Engineer: The target is the GntR-type helix-turn-helix domain of a putative transcriptional regulator of 2-aminoethylphosphonate degradation operons from Salmonella typhimurium: IPQYLLIKAQLQARIQSGALKSGDKLPSERELCAIFNTTRITIRESLAQLESSGLIWRADRRGWFVTPE

The starting antibody Fv is: VH: QVQLQQSGPRLVRPSQTLSLTCAISGDSSPSAITFWSWIRQSPSRGLEWLGRTNAESPEHNDYAVSVKSRITVNPDTSRNQFTLQLNSVTPEDTALYYCARKDITLTRTATERKTYWGQGTLVTVSS VL: QSALTQPASVSGSPGQSITISCTGTSSDVEDFEYVNWYQQHPDKAPKVLLYEANKRASGVSSRFSGSKSGNTASLTISGLQAEDQADYHCSSIASESPQVFGGGTKLTVL

Here is the predicted structure of the unmutated complex.
């Protein structure tokens, strides 16, 4: 089972619970690697899945944000 | 305050299954992302990470390649415990085994992480 | 196999500074910004000293500092004290493992 699915599920749960709110900035990719102890490839796959689901979006050069409701 | 207490046998015979338990006392924020890990230490190999599980999704475990075919890590929520099973052991599995817990809290302004270790269990694999 | 190489031992006298290196020897460990450092006294579990190469964990003395350059991370202990005698481990993230450790370094305080 790929680790990116676990990380996606954990981040999605925090978005859905409101621990990460509409418009909030996610930790940087580097910071996510450090806190989840995983590679940038794995983090990027997790974030891509969340983006594909419409839960987050990328602001050019500013990072990732929770999608406004 | 989270504390980890380990238990399990000190001697296991080759080809048998090594089973260790990590008991949890104290509690953390329910919103924390929690990883449970097993790490072992031997003079010949130093510290080796063996595997981890997430407390909310134990079906998404992550295991070291060297033991992936033989290892299982399971939560036991009814007893507030966390177990390691390592099948088909050999003398090369002789080591000091540690359980560890990492709590990650994500908020809109902060990321916090806390790590806790058990006291260690020396397991000898020998006939 | 370990993807990180540490010297087997180092020594120093009280009051001196010493440095312990941790060098990546595999392409699996590409980014030394995730190196953690641990101190381990005899019969004790490891204790984290530094995260992300140079960030001190809570309660860790400023005598412990870290740096990185290329494929090498370094732990520096200044003002060496007798209680610093311990094993020191580095760890990083690898492509197939959330945590790989160096072989460890025994620090002797003379």
């Amino acid at each position: 089972i790929p680790q990116y699915l676990l990380i996606k599920a954990q981040l999605q749960a925090r978005i859905q619970s409101g621990a990460l709110k509409s418009g909030d900035k996610l930790p940087s990719e580097r910071e996510l690697c450090a806190i989840f102890n995983t590679t940038r490839i794995t983090i990027r796959e997790s974030l891509a899945q969340l983006e594909s689901s419409g839960l987050i979006w990328r602001a050019d050069r500013r990072g990732w944000f929770v999608t406004p409701e | 305050q989270v504390q980890l207490q380990q238990s399990g046998p000190r001697l296991v015979r080759p080809s048998q299954t090594l089973s260790l338990t990590c008991a949890i006392s104290g509690d953390s924020s329910p919103s924390a992302i929690t990883f449970w890990s097993w790490i072992r230490q031997s003079p010949s190999r130093g510290l080796e990470w063996l595997g981890r599980t997430n407390a909310e999704s134990p079906e998404h475990n992550d295991y070291a390649v060297s033991v992936k075919s033989r290892i299982t890590v399971n939560p036991d929520t009814s007893r507030n415990q966390f177990t390691l099973q390592l099948n088909s052991v050999t003398p090369e599995d002789t080591a000091l085994y540690y359980c560890a817990r990492k709590d990650i809290t994500l908020t809109r302004t902060a990321t916090e992480r806390k790590t806790y270790w058990g006291q260690g269990t020396l397991v000898t694999v020998s006939s | 196999q370990s993807a990180l190489t540490q010297p087997a031992s180092v020594s120093g006298s009280p009051g001196q500074s010493i440095t312990i290196s941790c060098t990546g020897t595999s392409s699996d460990v590409e980014d030394f910004e995730y190196v953690n450092w641990y101190q381990q006294h005899p019969d004790k579990a490891p204790k984290v000293l530094l995260y992300e190469a140079n960030k001190r964990a809570s309660g860790v003395s400023s005598r412990f500092s870290g740096s990185k350059s290329g494929n090498t991370a370094s732990l520096t202990i200044s003002g060496l004290q007798a209680e610093d005698q311990a094993d020191y481990h580095c760890s990083s993230i690898a492509s197939e493992s959330p945590q790989v450790f160096g072989g460890g370094t025994k620090l002797t305080v003379l």

Analyst: Every structure here, and every gain, loss or lack of change, is a computed estimate rather than a measurement.

Engineer: Numbering each chain sequentially, what does heavy Glu56Asp in CDR-H2 do?

Analyst: It ranks about the same as the starting design, which remains the baseline. The glutamate forms a hydrogen bond with target Gln10 and a salt bridge with target Arg14. Aspartate keeps the charge but is a carbon shorter, and it only grazes Gln10. Those polar links seem to be dispensable, although contacts also shift elsewhere and may compensate.

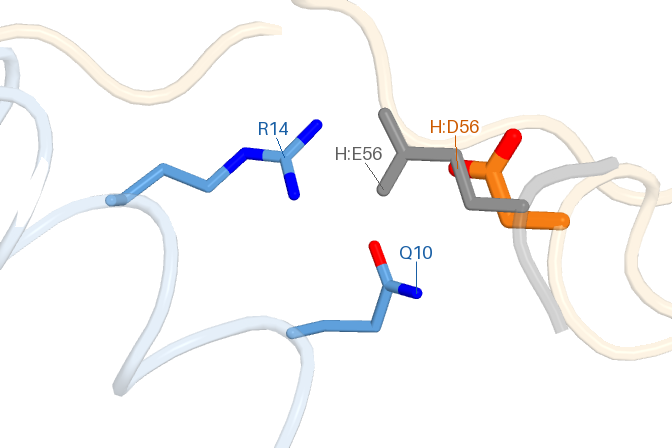
Heavy Glu56Asp, with the old side chain in gray, the new one in orange, and target Gln10 and Arg14 in blue. Dashes in these pictures mark polar contacts in a single prediction; the text counts only contacts that most of the models share.

Engineer: What about heavy Arg108Lys and Arg113Trp in CDR-H3, together with light Ala94Lys in CDR-L3?

Analyst: That variant ranks slightly lower, so it is dropped. At heavy 108, lysine still rests against target Asp24 but lacks the arginine's salt bridge. The tryptophan settles against target Ile35, which heavy Arg113 only brushes, while light 94 has little contact with target Thr39 either way. With the edits made together, the decline can't be assigned to any one.

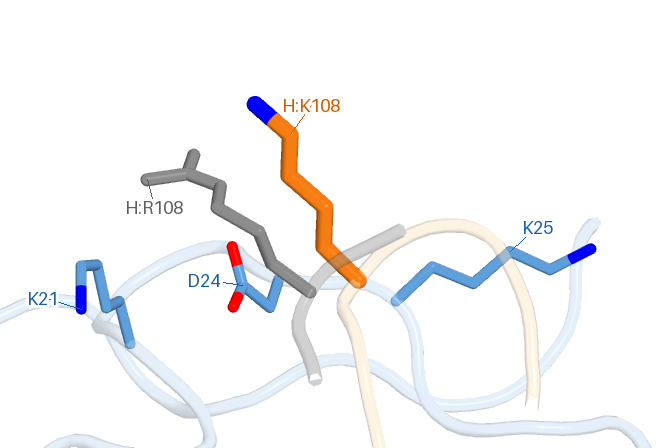
Heavy Arg108Lys beside target Lys21, Asp24 and Lys25.

Engineer: And heavy Arg108Lys by itself?

Analyst: The ranking is essentially unchanged, and the baseline stays. Again the salt bridge to target Asp24 disappears while the packing remains. This suggests that the bridge adds little, and that the previous dip involves the other edits or their combination with this one.

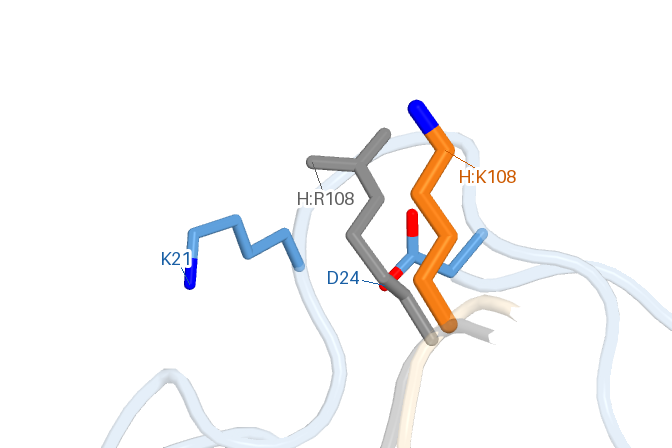
Heavy Arg108Lys with target Lys21 and Asp24.

Engineer: How does light Tyr34Phe in CDR-L1 fare?

Analyst: It ranks slightly better and becomes the baseline. Removing the hydroxyl gives up a hydrogen bond to target Arg40, but the ring still lies against target Arg30, Cys33 and Ala34. Heavy Lys102 also gains packing against target Ile35. A plausible reading is that the ring is what matters on this helical patch, and that the hydroxyl's bond doesn't repay the cost of taking it out of water.

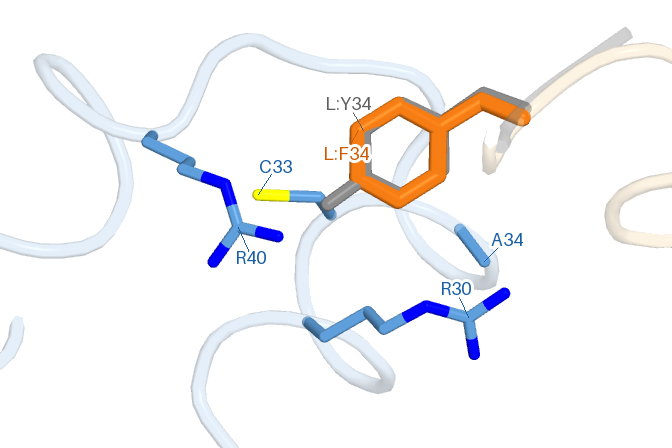
Light Tyr34Phe among target Arg30, Cys33, Ala34 and Arg40.

Engineer: With that phenylalanine in place, what comes of heavy His60Tyr in CDR-H2?

Analyst: This variant ranks higher, and the tyrosine is carried forward. Both residues lie against target Ile1, Leu5 and Leu6, with a backbone hydrogen bond to target Gln3. Since the partners are the same, the contacts alone don't explain the gain. The larger ring may cover those aliphatic side chains more fully than the more polar imidazole does.

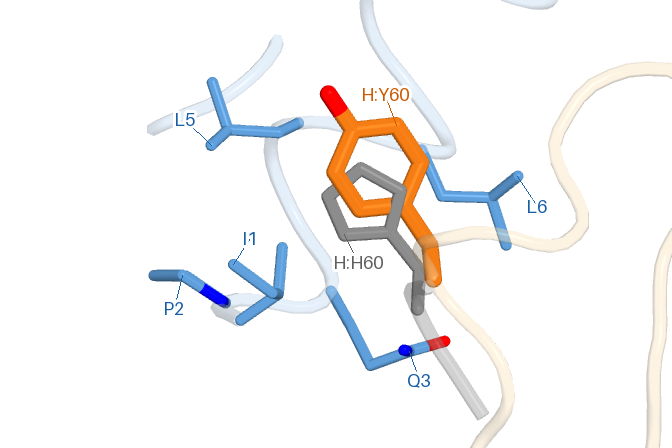
Heavy His60Tyr next to target Ile1, Gln3, Leu5 and Leu6.

Engineer: What happens with heavy Thr111His in CDR-H3?

Analyst: It ranks level with the baseline and isn't kept. Threonine hydrogen-bonds to target Glu31 and touches target Ile35, whereas histidine packs against both without that bond. Heavy Arg113 picks up contact with target Ala34, while heavy Arg108 loses its salt bridge to target Asp24, so gains and losses may roughly cancel.

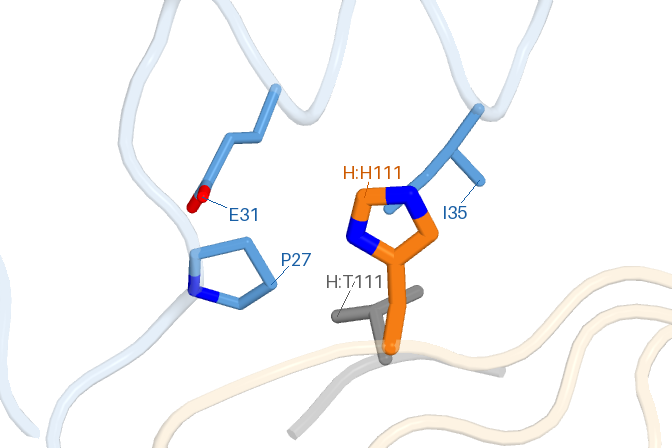
Heavy Thr111His with target Pro27, Glu31 and Ile35.

Engineer: And light Glu52Ile, in CDR-L2?

Analyst: The design ranks worse, so the glutamate stays. In the baseline it sits against target Arg30 and Ala34 and forms a salt bridge with that arginine. Isoleucine retains only the Ala34 contact, and light Glu33 loses its own bridge to target Arg30 as well. The likely lesson is that this arginine needs acidic partners, a role no hydrocarbon side chain can fill.

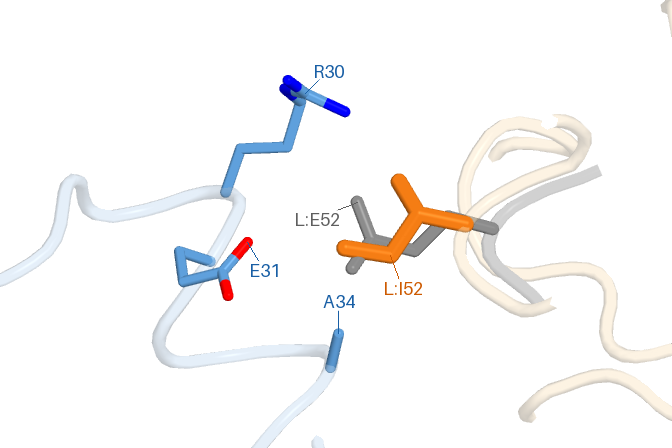
Light Glu52Ile near target Arg30, Glu31 and Ala34.

Engineer: Back in CDR-H3, how does heavy Thr111Val compare?

Analyst: There is no real change in rank, and threonine is retained. Valine has nearly the same shape, with a methyl in place of the hydroxyl. It gives up the hydrogen bond to target Glu31 and nestles against target Pro27, Glu31 and Ile35. Taken with the histidine result, this suggests the bond is optional as long as the side chain still covers Ile35.

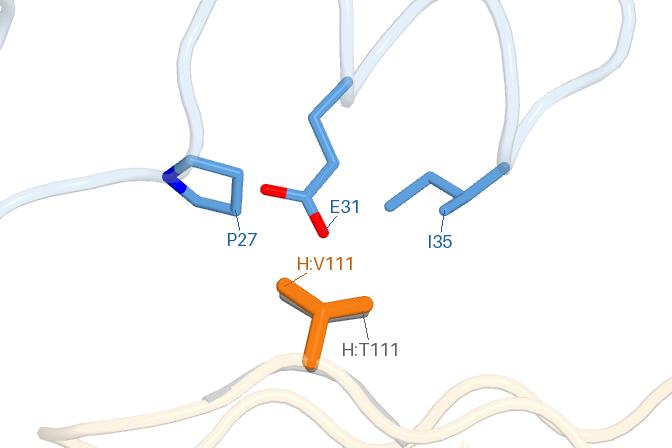
Heavy Thr111Val beside target Pro27, Glu31 and Ile35.

Engineer: What does light Pro98Gly do in CDR-L3?

Analyst: It ranks about even, leaving the baseline as it is. Glycine preserves the backbone hydrogen bond to target Asn37 but loses the proline ring's packing there. Heavy Lys102 also lets go of target Ala34 and Asn37, while light Glu96 reaches target Gln3 and heavy Ile104 meets target Phe36. The ring appears replaceable, perhaps because these other contacts make up for it.

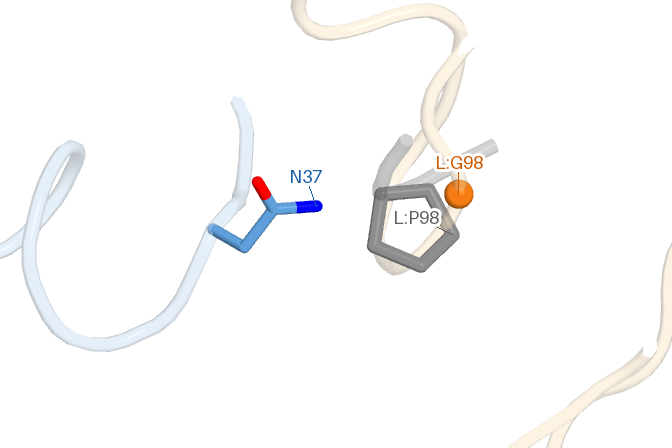
Light Pro98Gly next to target Asn37.

Engineer: What about heavy Tyr60Asp?

Analyst: That one ranks far worse, and tyrosine stays. Aspartate holds the backbone hydrogen bond to target Gln3 and still touches target Leu6, but it no longer reaches target Ile1 or Leu5. The links from heavy Ser57 to target Gln10 and from heavy Arg108 to the charge of target Asp24 also go. Tyrosine ranks above histidine and far above aspartate, which fits a nonpolar patch that rewards a broad ring and penalizes a small, charged group.

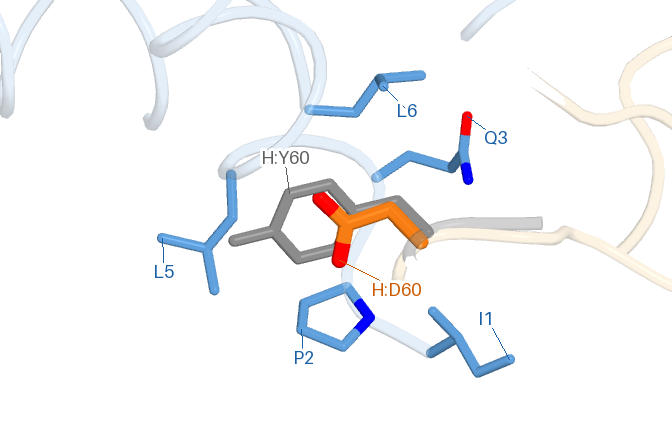
Heavy Tyr60Asp with target Ile1, Gln3, Leu5 and Leu6.

Engineer: How does heavy Ser57Asn in CDR-H2 do alongside light Glu96Asn and Ser97Thr in CDR-L3?

Analyst: Together they rank much like the baseline, and none is adopted. At heavy 57, asparagine maintains the serine's hydrogen bond to target Gln10 and adds packing against target Leu6. Neither light position has a consistent contact with the target before or after. Elsewhere, light Asp31 gains a salt bridge with target Arg40 and heavy Leu106 leaves target Leu20, so the changes may offset one another.

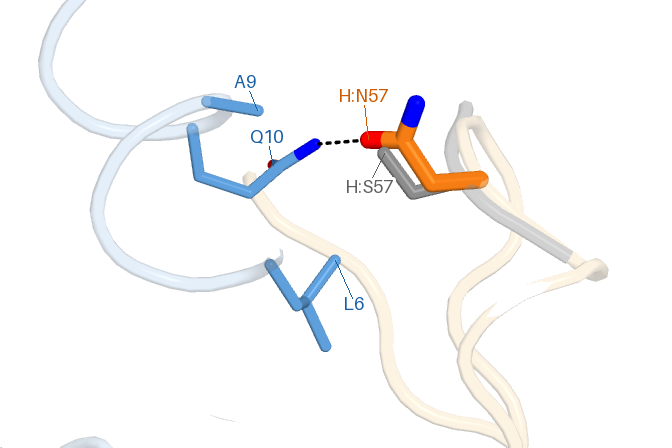
Heavy Ser57Asn near target Leu6, Ala9 and Gln10.

Engineer: And heavy Asn54Leu, also in CDR-H2?

Analyst: It ranks far lower and is discarded. The asparagine both leans on target Leu6 and hydrogen-bonds to target Gln10. Leucine is similar in size, but its side chain can't form hydrogen bonds, and it merely touches Gln10. Its neighbors shift too: heavy Phe35 comes off target Leu6, and heavy Ser57 loses its bond to target Gln10. The amide probably helps seat this part of the binder against the target helix.

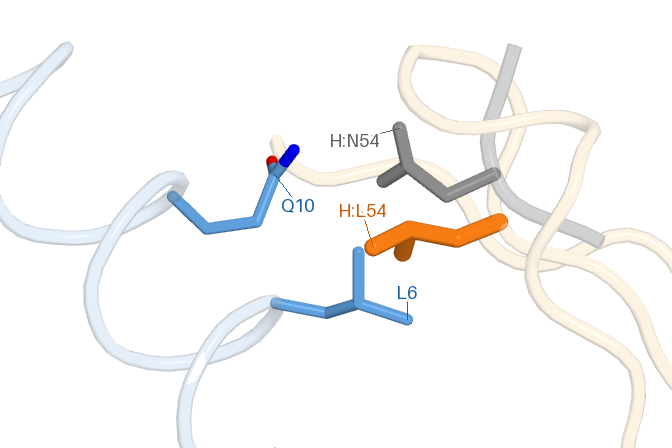
Heavy Asn54Leu beside target Leu6 and Gln10.

Engineer: What is the effect of heavy Ile104Val in CDR-H3?

Analyst: The rank holds about steady, so isoleucine remains. Valine is a carbon smaller yet still contacts target Ile35, and either branched side chain seems sufficient. Heavy Ser57 loses its bond to target Gln10 here too, which suggests that this loss alone doesn't account for the earlier drops.

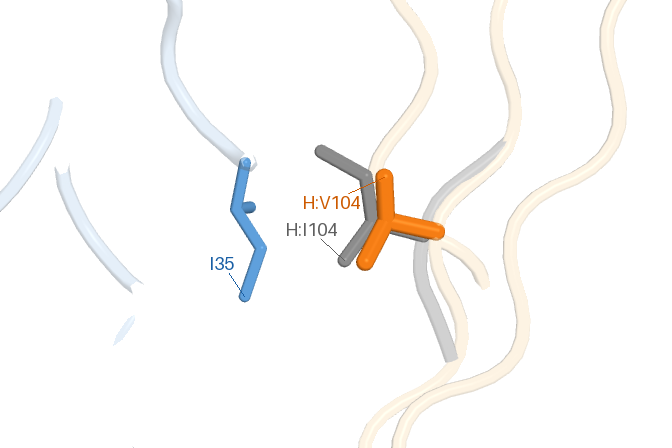
Heavy Ile104Val with target Ile35.

Engineer: What about combining heavy Glu56Asp, heavy Thr109Gly in CDR-H3, and light Ser97Thr?

Analyst: The combination ranks slightly higher and becomes the baseline. Heavy Asp56 again gives up the glutamate's bonds to target Gln10 and Arg14, and light 97 still has no lasting contact. Heavy Thr109 has none either, but the glycine that replaces it forms a main-chain hydrogen bond with the backbone of target Lys25. In the same loop, heavy Ile104 gains contact with target Phe36, and heavy Thr111 with target Pro27.

Glycine's flexibility may let the loop lie closer. The other edits each appear in an earlier neutral variant, which points the same way, but no variant isolates the glycine, so the credit belongs to the set.

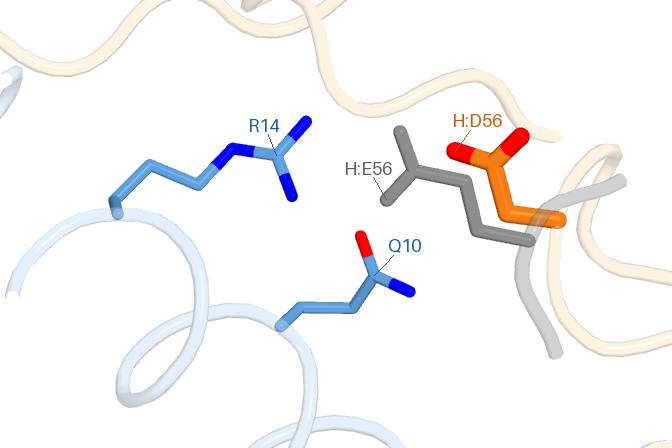
Heavy Glu56Asp near target Gln10 and Arg14.

Engineer: Which design is best overall?

Analyst: This latest baseline, which ranks far better than the start and has a confidently predicted interface. It carries heavy Glu56Asp, His60Tyr and Thr109Gly, plus light Tyr34Phe and Ser97Thr: VH: QVQLQQSGPRLVRPSQTLSLTCAISGDSSPSAITFWSWIRQSPSRGLEWLGRTNADSPEYNDYAVSVKSRITVNPDTSRNQFTLQLNSVTPEDTALYYCARKDITLTRGATERKTYWGQGTLVTVSS VL: QSALTQPASVSGSPGQSITISCTGTSSDVEDFEFVNWYQQHPDKAPKVLLYEANKRASGVSSRFSGSKSGNTASLTISGLQAEDQADYHCSSIASETPQVFGGGTKLTVL

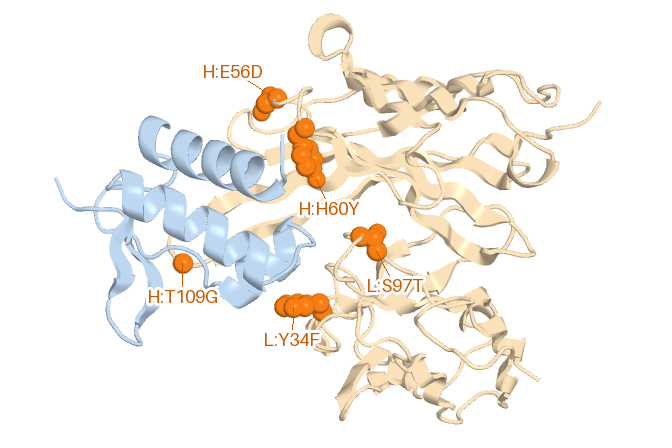
The whole final complex, with the target in pale blue, the binder in pale orange, and side chains that differ from the start as orange spheres.

Engineer: So what does this target want from a binder?

Analyst: The predictions favor a broad aromatic ring at heavy 60, over target Ile1 and Leu6, and a small amide at heavy 54 that hydrogen-bonds to target Gln10. Around target Arg30 they favor an acid at light 52, accompanied by light Glu33, and slightly prefer phenylalanine to tyrosine at light 34. Heavy Ile33 and Phe35 cover target Phe36, and heavy Lys102 bonds to target Asn37, though no variant changes those residues.

In CDR-H3, the modelled designs keep heavy 104 and 111 against target Ile35, with some freedom in the side chain, and glycine at heavy 109 may help the backbone meet target Lys25. The salt bridges from heavy 56 and 108 appear optional. For predicted binding, the things to avoid are a small, charged residue at heavy 60 and a nonpolar replacement for either heavy Asn54 or light Glu52.